The target was a helix-turn-helix transcriptional regulator from Treponema.

Target sequence: MTKVFYEQKADIPKTDSSKPVRETQQRGTIVFPLQYNLCNTENPSYDLWMHWHTEFEIIHIISGTYNISLENHDFHLSKGDLCIIPGKMIHGDAPVKGSSLYESIVFDIELLRLHSFSPDLFINDILNGNTILENQIKFEKDSDFAQTTDILFSVLKGKPNGYDIISAGLLMVLFGLIKKHGLYTEKRIMPAHKRVRSEQLDLVLNLIRKNYDQNLTLEEMSKIAGLSPKYFCRIFREMTERSPIEYLNWFRVNRACALLRETNDKLPDIAFNCGFNDFSYFIKTFRRYKGMTPLKYRNFDPLRDKNSAVELKDDDSQFEE

Starting minibinder sequence: MKKSKKTKEAERQYRIRNYAKQIEYIEAQLEEAIKTGADPEEIEMIRKMLEIVREFLERVLAE

Predicted starting complex, target first:
Amino acid sequence: MTKVFYEQKADIPKTDSSKPVRETQQRGTIVFPLQYNLCNTENPSYDLWMHWHTEFEIIHIISGTYNISLENHDFHLSKGDLCIIPGKMIHGDAPVKGSSLYESIVFDIELLRLHSFSPDLFINDILNGNTILENQIKFEKDSDFAQTTDILFSVLKGKPNGYDIISAGLLMVLFGLIKKHGLYTEKRIMPAHKRVRSEQLDLVLNLIRKNYDQNLTLEEMSKIAGLSPKYFCRIFREMTERSPIEYLNWFRVNRACALLRETNDKLPDIAFNCGFNDFSYFIKTFRRYKGMTPLKYRNFDPLRDKNSAVELKDDDSQFEE
Amino acid sequence: MKKSKKTKEAERQYRIRNYAKQIEYIEAQLEEAIKTGADPEEIEMIRKMLEIVREFLERVLAE
Repeated sequence: MTKVFYEQKADIPKTDSSKPVRETQQRGTIVFPLQYNLCNTENPSYDLWMHWHTEFEIIHIISGTYNISLENHDFHLSKGDLCIIPGKMIHGDAPVKGSSLYESIVFDIELLRLHSFSPDLFINDILNGNTILENQIKFEKDSDFAQTTDILFSVLKGKPNGYDIISAGLLMVLFGLIKKHGLYTEKRIMPAHKRVRSEQLDLVLNLIRKNYDQNLTLEEMSKIAGLSPKYFCRIFREMTERSPIEYLNWFRVNRACALLRETNDKLPDIAFNCGFNDFSYFIKTFRRYKGMTPLKYRNFDPLRDKNSAVELKDDDSQFEE
Repeated sequence: MKKSKKTKEAERQYRIRNYAKQIEYIEAQLEEAIKTGADPEEIEMIRKMLEIVREFLERVLAE
């Protein structure tokens, strides 16, 4: 592996008027939705037009200098720098882009959730705009940032056995280091009522964790929070980016994924055991959150079949014809 | 460190053409999104992107 841009990257296509300005492509595999890119600005076919996507992106400069525009602000990135691009932020090559080899990852920030309010509060504050991350991070070669970054990108490039767990964990560490080092600005002082609400929301998240398979209602959840249903729904969405019912259904789908991997139970029984009362609604909701049907998900999980060596597809073009 | 005047002008002209192409592309995407009734948030993002790239072109033209 040399210093030159190699292979395959099917990176962001550069230049075609048929190309949407919003990227909606599947990132990584269905089981692990994270996309790694290697980019050489000196490649004759390189040209990163302004675009956006809902996923977060982290850029790491391997060599040279790269100038990127995040909305209307230019950033001069040099070797070793990280650039953090929050979801929905318009970005592309600056007018003078420089000469660089860089790598990036595009990932769903939901990979970082621990399903506990306190750690998830930081993620939620980033998503709702109350916490503004520093976009450019410079760090010393022997720092905790450098060590984390080196392993993260090495694992994502090489994809050794276990890379999915390792990279998810290292992404959590990286965001923890951002928090530890204060590499963000608060839009406002965290008010005392917001901290009290975090304790109330933890009660609701615990209720969901313990009772997702039951008929939980908005009214029951709001009573546990000590809030009116209307006010509870607003605060829950502000703090989690989901309504209480959306969060419950998302949790149920994730539990269904575990049962699909770990058992041979029939799909209607899995839906019922996860708290869905309507099998058609389960299928619809599962597809919404996983991008495929439960049956397809079960059949593509290599962990269910110990003799399977089948590589999961990154691309569903075989289904679209 | 120092490029010839011809090289700097050629690079400037490339950037002008590149931004003009991007603007055409974004305008076509905006027209299609409006025609097909895309989500208002998506339309707003496309409009914002168009404004940004137009500003970049203005900066290059003013050099």

Nothing here was measured: all structures and effects on binding are computed predictions.

The first trial combined K21L in the binder's first helix with I46N in its second, and predicted binding was about the same. Leucine lay against target W49, as lysine had, while asparagine only grazed target V21, where isoleucine had packed. The starting design remained the parent sequence.

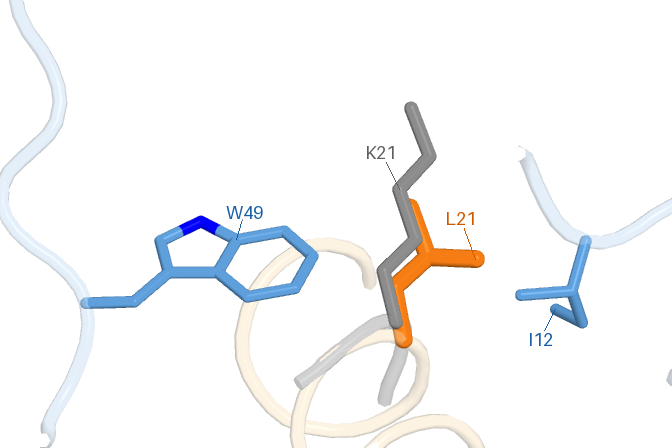
K21L beside target I12 and W49, with the old binder overlaid on the new pose, the old side chain gray, the new one orange and target residues blue. Only one of the repeated predictions is pictured each time, with dashes for its possible hydrogen bonds; the description keeps to bonds found in a majority of the models.

Y14H and I26V, both in the first helix, left predicted binding essentially unchanged and were not kept. Histidine lost a glancing contact with target D47, and valine, like isoleucine, merely brushed target V21. Neither position seemed to have much to lose.

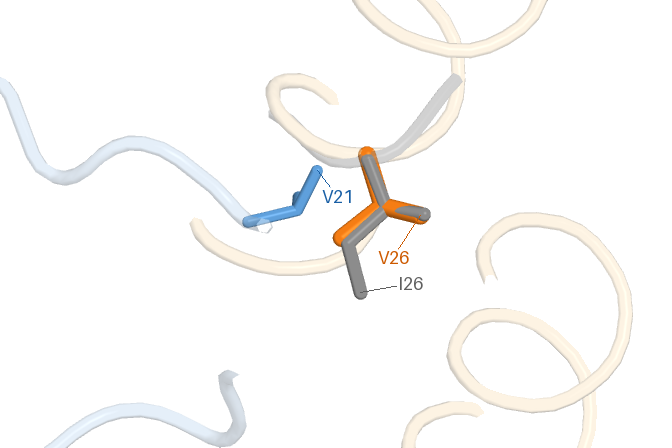
I26V next to target V21.

Pairing Y25E in the first helix with M45F in the second was predicted to weaken binding. Glutamate gave up tyrosine's packing along target K19, P20 and V21 and its hydrogen bond to the K19 backbone. Phenylalanine kept methionine's contacts with target W52 and I90 and added K88. The lost loop contacts looked the likelier cause, though neither edit was tried alone, and both were dropped.

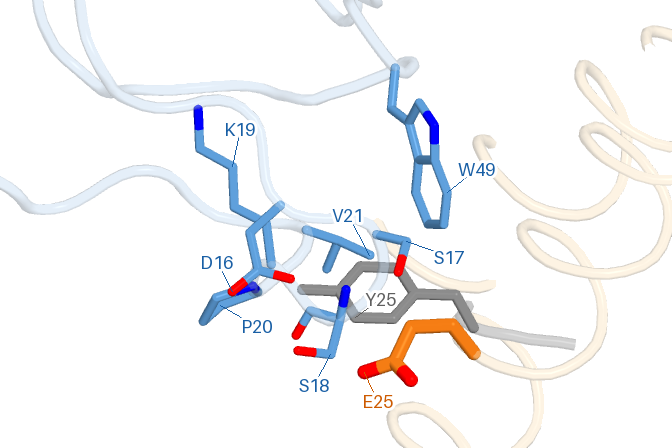
Y25E with the target's D16 to V21 loop and W49.

M49L, in the second helix, was predicted to strengthen binding. Leucine sat among target V21, M50, W52 and I90, as methionine had, but no longer reached target H51. No new contact explained the gain; perhaps the less flexible leucine was easier to settle into this hydrophobic patch. The variant became the parent sequence.

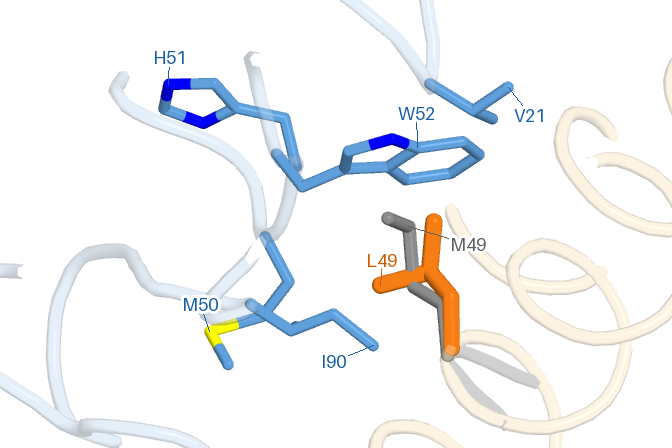
M49L among target V21, M50, H51, W52 and I90.

T7E and R59K, near opposite ends of the binder, were computed to be unfavorable and set aside. Position 7 had no lasting contact with the target in either form. Lysine lost arginine's salt bridge to target D74, possibly because of its shorter reach, although an effect of T7E could not be excluded.

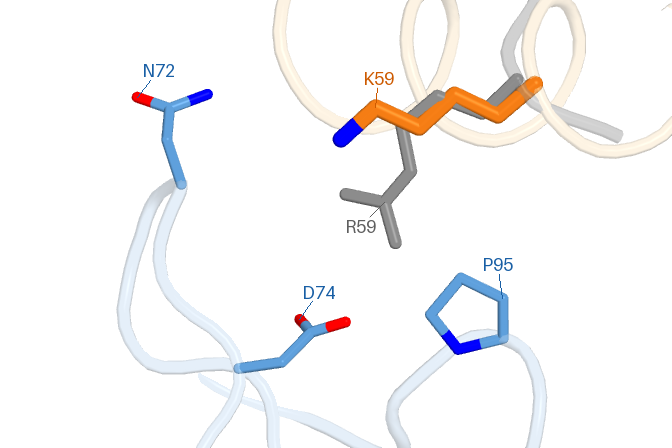
R59K near target N72, D74 and P95.

With L49N and I52V in the second helix, predicted binding was far weaker. Asparagine hydrogen-bonded to the backbone of target M50 but lost leucine's packing against target V21, M50 and W52, and the binder shifted. Valine retained isoleucine's contacts with target E71 and I90. A polar amide in a hydrophobic patch was a plausible culprit, and neither edit was kept.

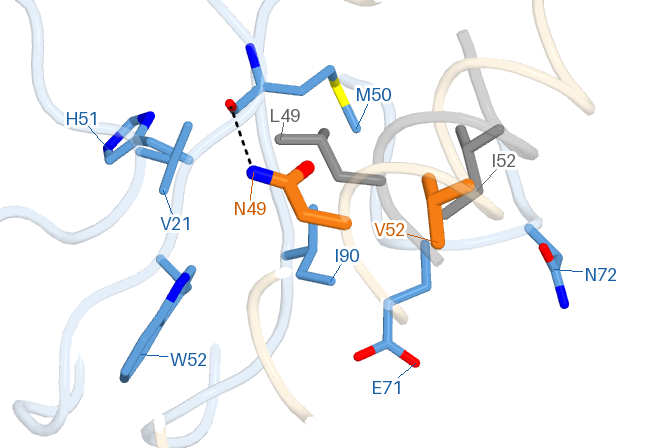
L49N and I52V with target V21, M50, W52, E71 and I90.

The next trial, Y25H with F56Y, was predicted to boost binding. Histidine preserved the contact with target W49 and the hydrogen bond to the K19 backbone, while packing against target T15 and D16 and bonding to the D16 backbone. In the second helix, phenylalanine had rested on target M50, S69 and P95. Tyrosine left M50, but its hydroxyl allowed hydrogen bonds to target S69, D74 and the E71 backbone. Both new rings appeared to suit their polar surroundings, and they joined L49 in the parent sequence.

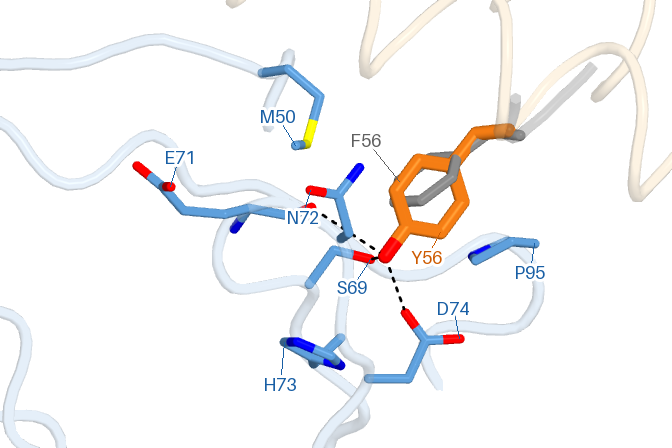
F56Y with target M50, S69, E71, D74 and P95.

L49A was predicted to diminish binding and was discarded. Alanine reached only target I90, losing leucine's contacts with target V21, M50 and W52. As a lone edit, it supported the idea that this position needed enough nonpolar bulk to fill the patch.

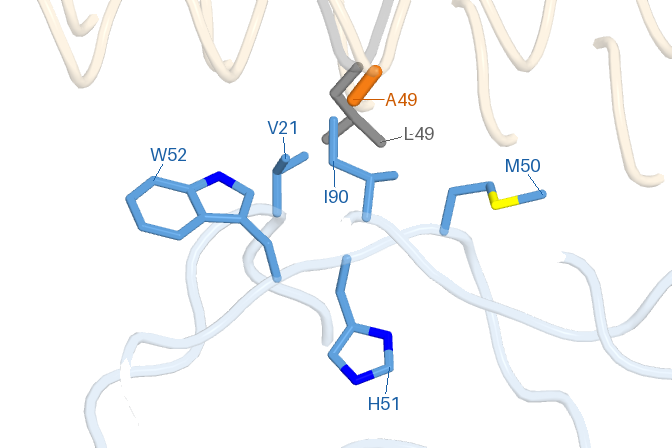
L49A among target V21, M50, W52 and I90.

E55Q, in the second helix, was computed to be neutral, so the parent sequence stood. Glutamate and glutamine each hydrogen-bonded to target N72, suggesting that the negative charge was dispensable.

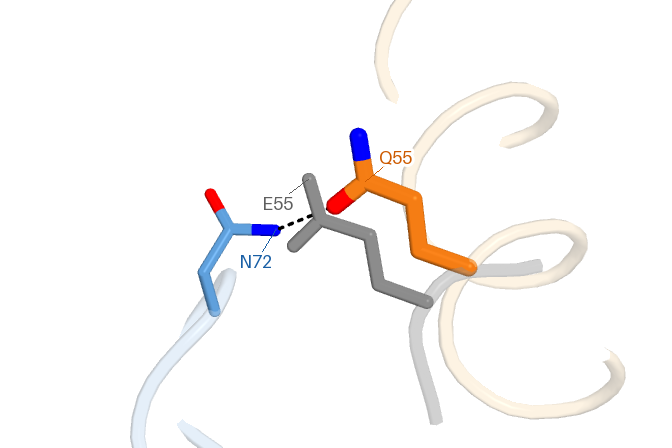
E55Q beside target N72.

Predicted binding was weaker with I26Q and E55S. Where isoleucine had only skimmed target V21, glutamine packed against it and bonded to the backbone of target M50. The short serine, however, lost the bond to target N72, and nearby binder residues Y56 and R59 lost their bonds to the target backbone. Those losses may have outweighed the gains, and the pair was not adopted.

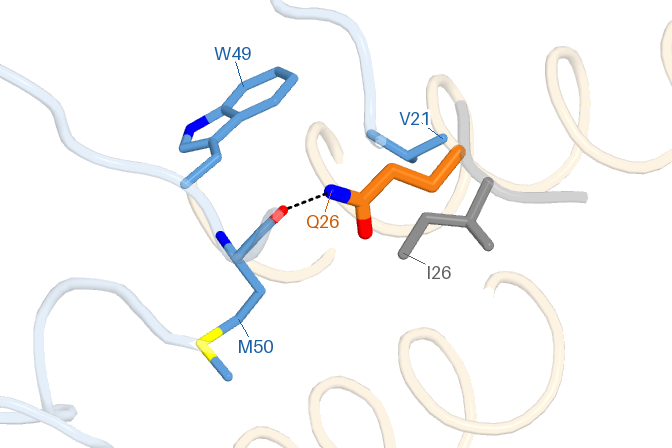
I26Q with target V21, W49 and M50.

E42Q and M45I, early in the second helix, were predicted to weaken binding greatly. Glutamate's salt bridge to target R22 became a hydrogen bond, with added packing on target W52. Isoleucine kept methionine's contacts with target W52 and I90 and also met K88. The lost charge pair could have been responsible, as could a beta-branched side chain fitting the helix less well. Both edits were dropped.

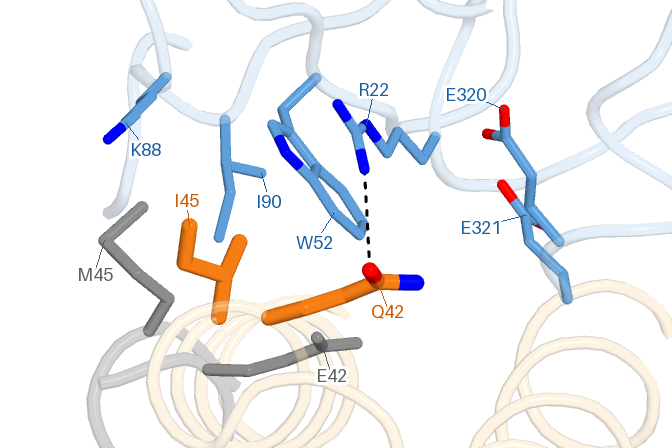
M45I and E42Q with target R22, W52, K88 and I90.

K21M and E24Q, in the first helix, made little difference to predicted binding. Methionine took over lysine's place against target W49, and glutamine packed on target K14, which glutamate had scarcely reached. That closer contact brought no evident benefit, and the parent sequence was retained.

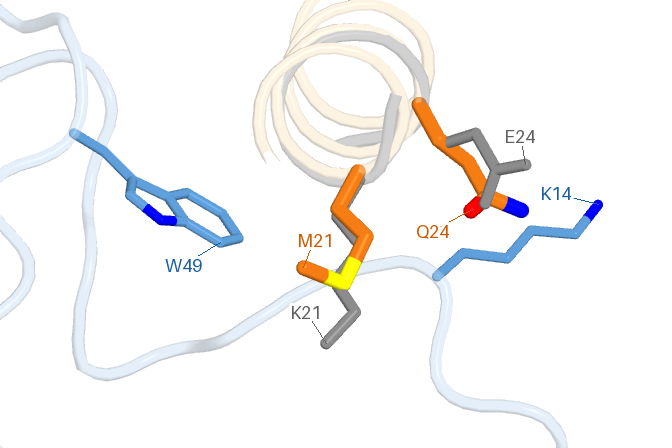
K21M and E24Q beside target K14 and W49.

After Y56L, predicted binding was about level with the parent sequence. Leucine lost all of tyrosine's hydrogen bonds and simply packed against target M50 and P95. Nonpolar packing evidently could stand in for the polar network, which hinted, without proving it, that Y25H had mattered in the earlier paired gain. Tyrosine stayed.

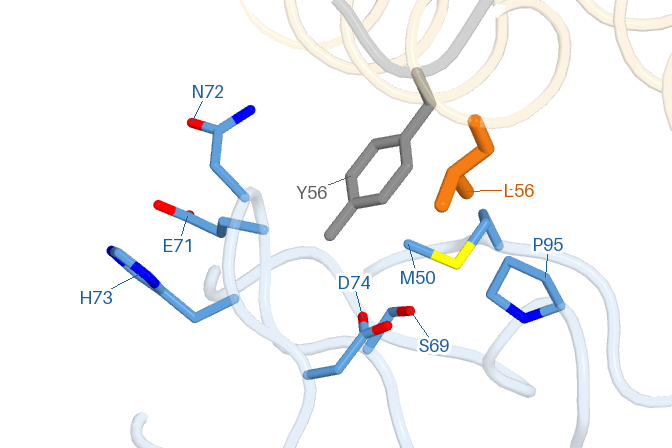
Y56L with target M50, S69, D74 and P95.

H25I together with I52K was computed to be strongly unfavorable. Isoleucine at position 25 still touched target W49 but lost histidine's hold on the target loop at T15, D16 and K19. Lysine at position 52 bonded to the backbone of target E71 but gave up the packing on target I90. Either loss could have hurt, and neither edit went forward.

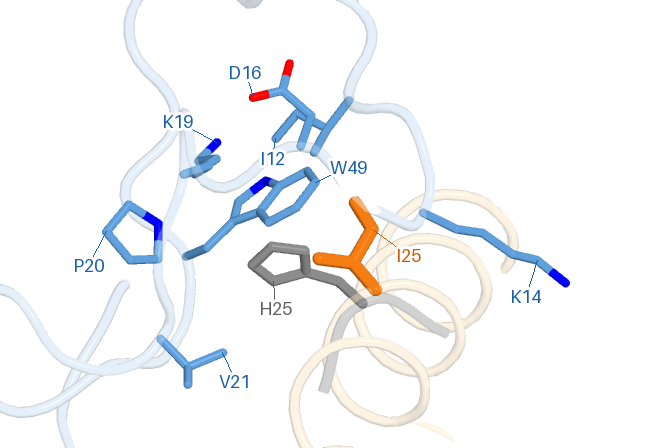
H25I with target D16, K19 and W49.

K21A had no appreciable effect on predicted binding and was not kept. Even alanine maintained the contact with target W49, so neither lysine's length nor its charge appeared necessary.

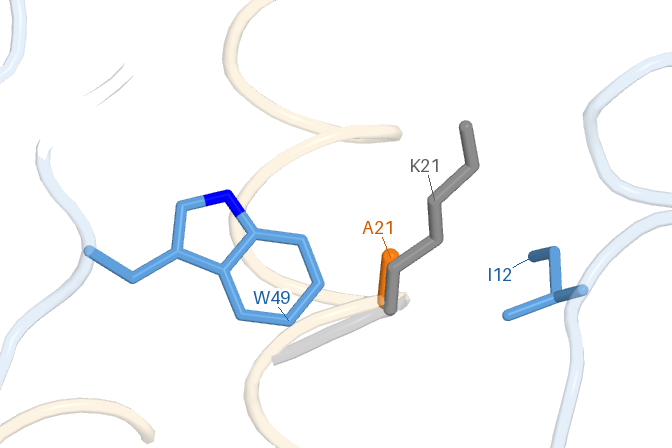
K21A near target I12 and W49.

Y56P was predicted to weaken binding and was rejected. Proline made no stable contact in place of tyrosine's, and binder E55 and R59 lost their hydrogen bonds to target N72. Since leucine had been tolerated here, the likelier causes were the missing packing and proline's tendency to disrupt a helix.

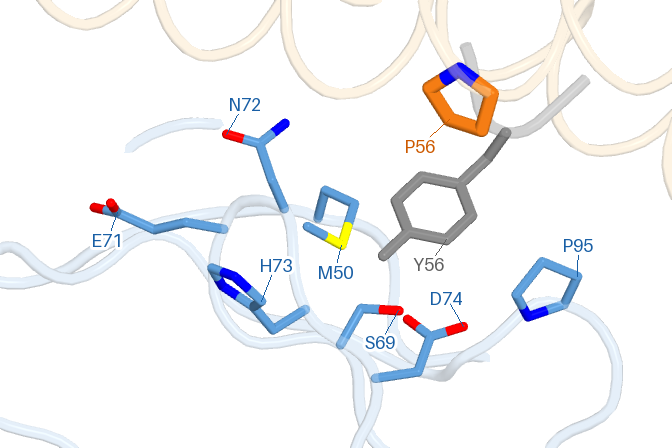
Y56P with target S69, N72, D74 and P95.

Q22S in the first helix and E42D in the second were predicted to diminish binding sharply. In the parent sequence, Q22 lay against target W49 and bonded to the M50 backbone, while binder E42 paired with target R22. The shorter replacements may have fallen short of those partners, but the complex could not be modelled reliably, so no new contacts were available to explain the result. The parent sequence stood.

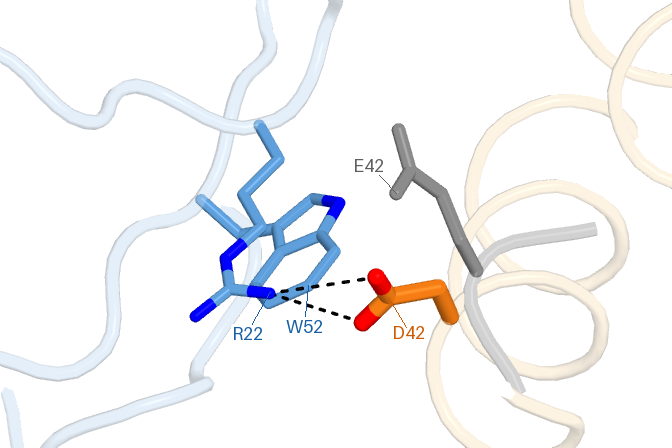
E42D near target R22 and W52.

The best design overall carried Y25H, M49L and F56Y, and its predicted binding was far stronger than that of the starting design.

Final sequence: MKKSKKTKEAERQYRIRNYAKQIEHIEAQLEEAIKTGADPEEIEMIRKLLEIVREYLERVLAE

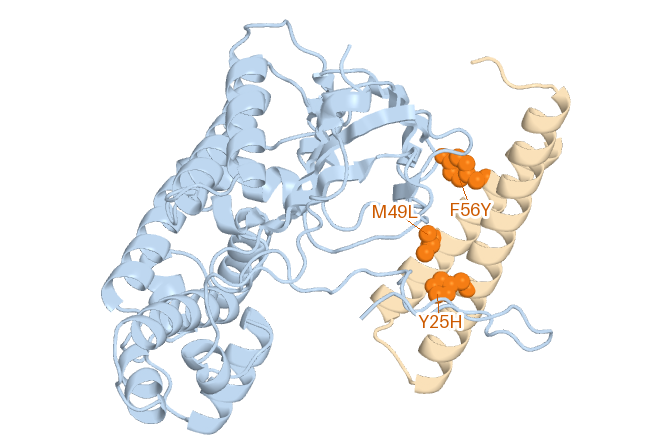
The final complex, with the target pale blue, the binder pale orange and the side chains changed by Y25H, M49L and F56Y as orange spheres.

Against this target, the predictions favored a hydrophobic center on the binder's second helix. Leucine was the best residue tried at position 49, facing target V21, M50, W52 and I90 and flanked by binder M45, I46, I52 and V53. Position 56 called for a sizeable, helix-compatible side chain reaching target P95, with tyrosine and leucine serving about equally.

Around that center, the predictions favored polar side chains able to reach their partners: binder H25 for the backbone of target D16 and K19, binder Q22 for the backbone of target M50, binder E42 for target R22, glutamate or glutamine at position 55 for target N72, and binder R59 near target N72 and D74. These preferences came mostly from paired edits and are less certain, while position 21 accepted every replacement tried. The models argued against a small or polar residue at position 49 and proline at 56 and, more tentatively, against a charge at 52, glutamate or isoleucine at 25, and shortening or neutralizing the glutamate at 42.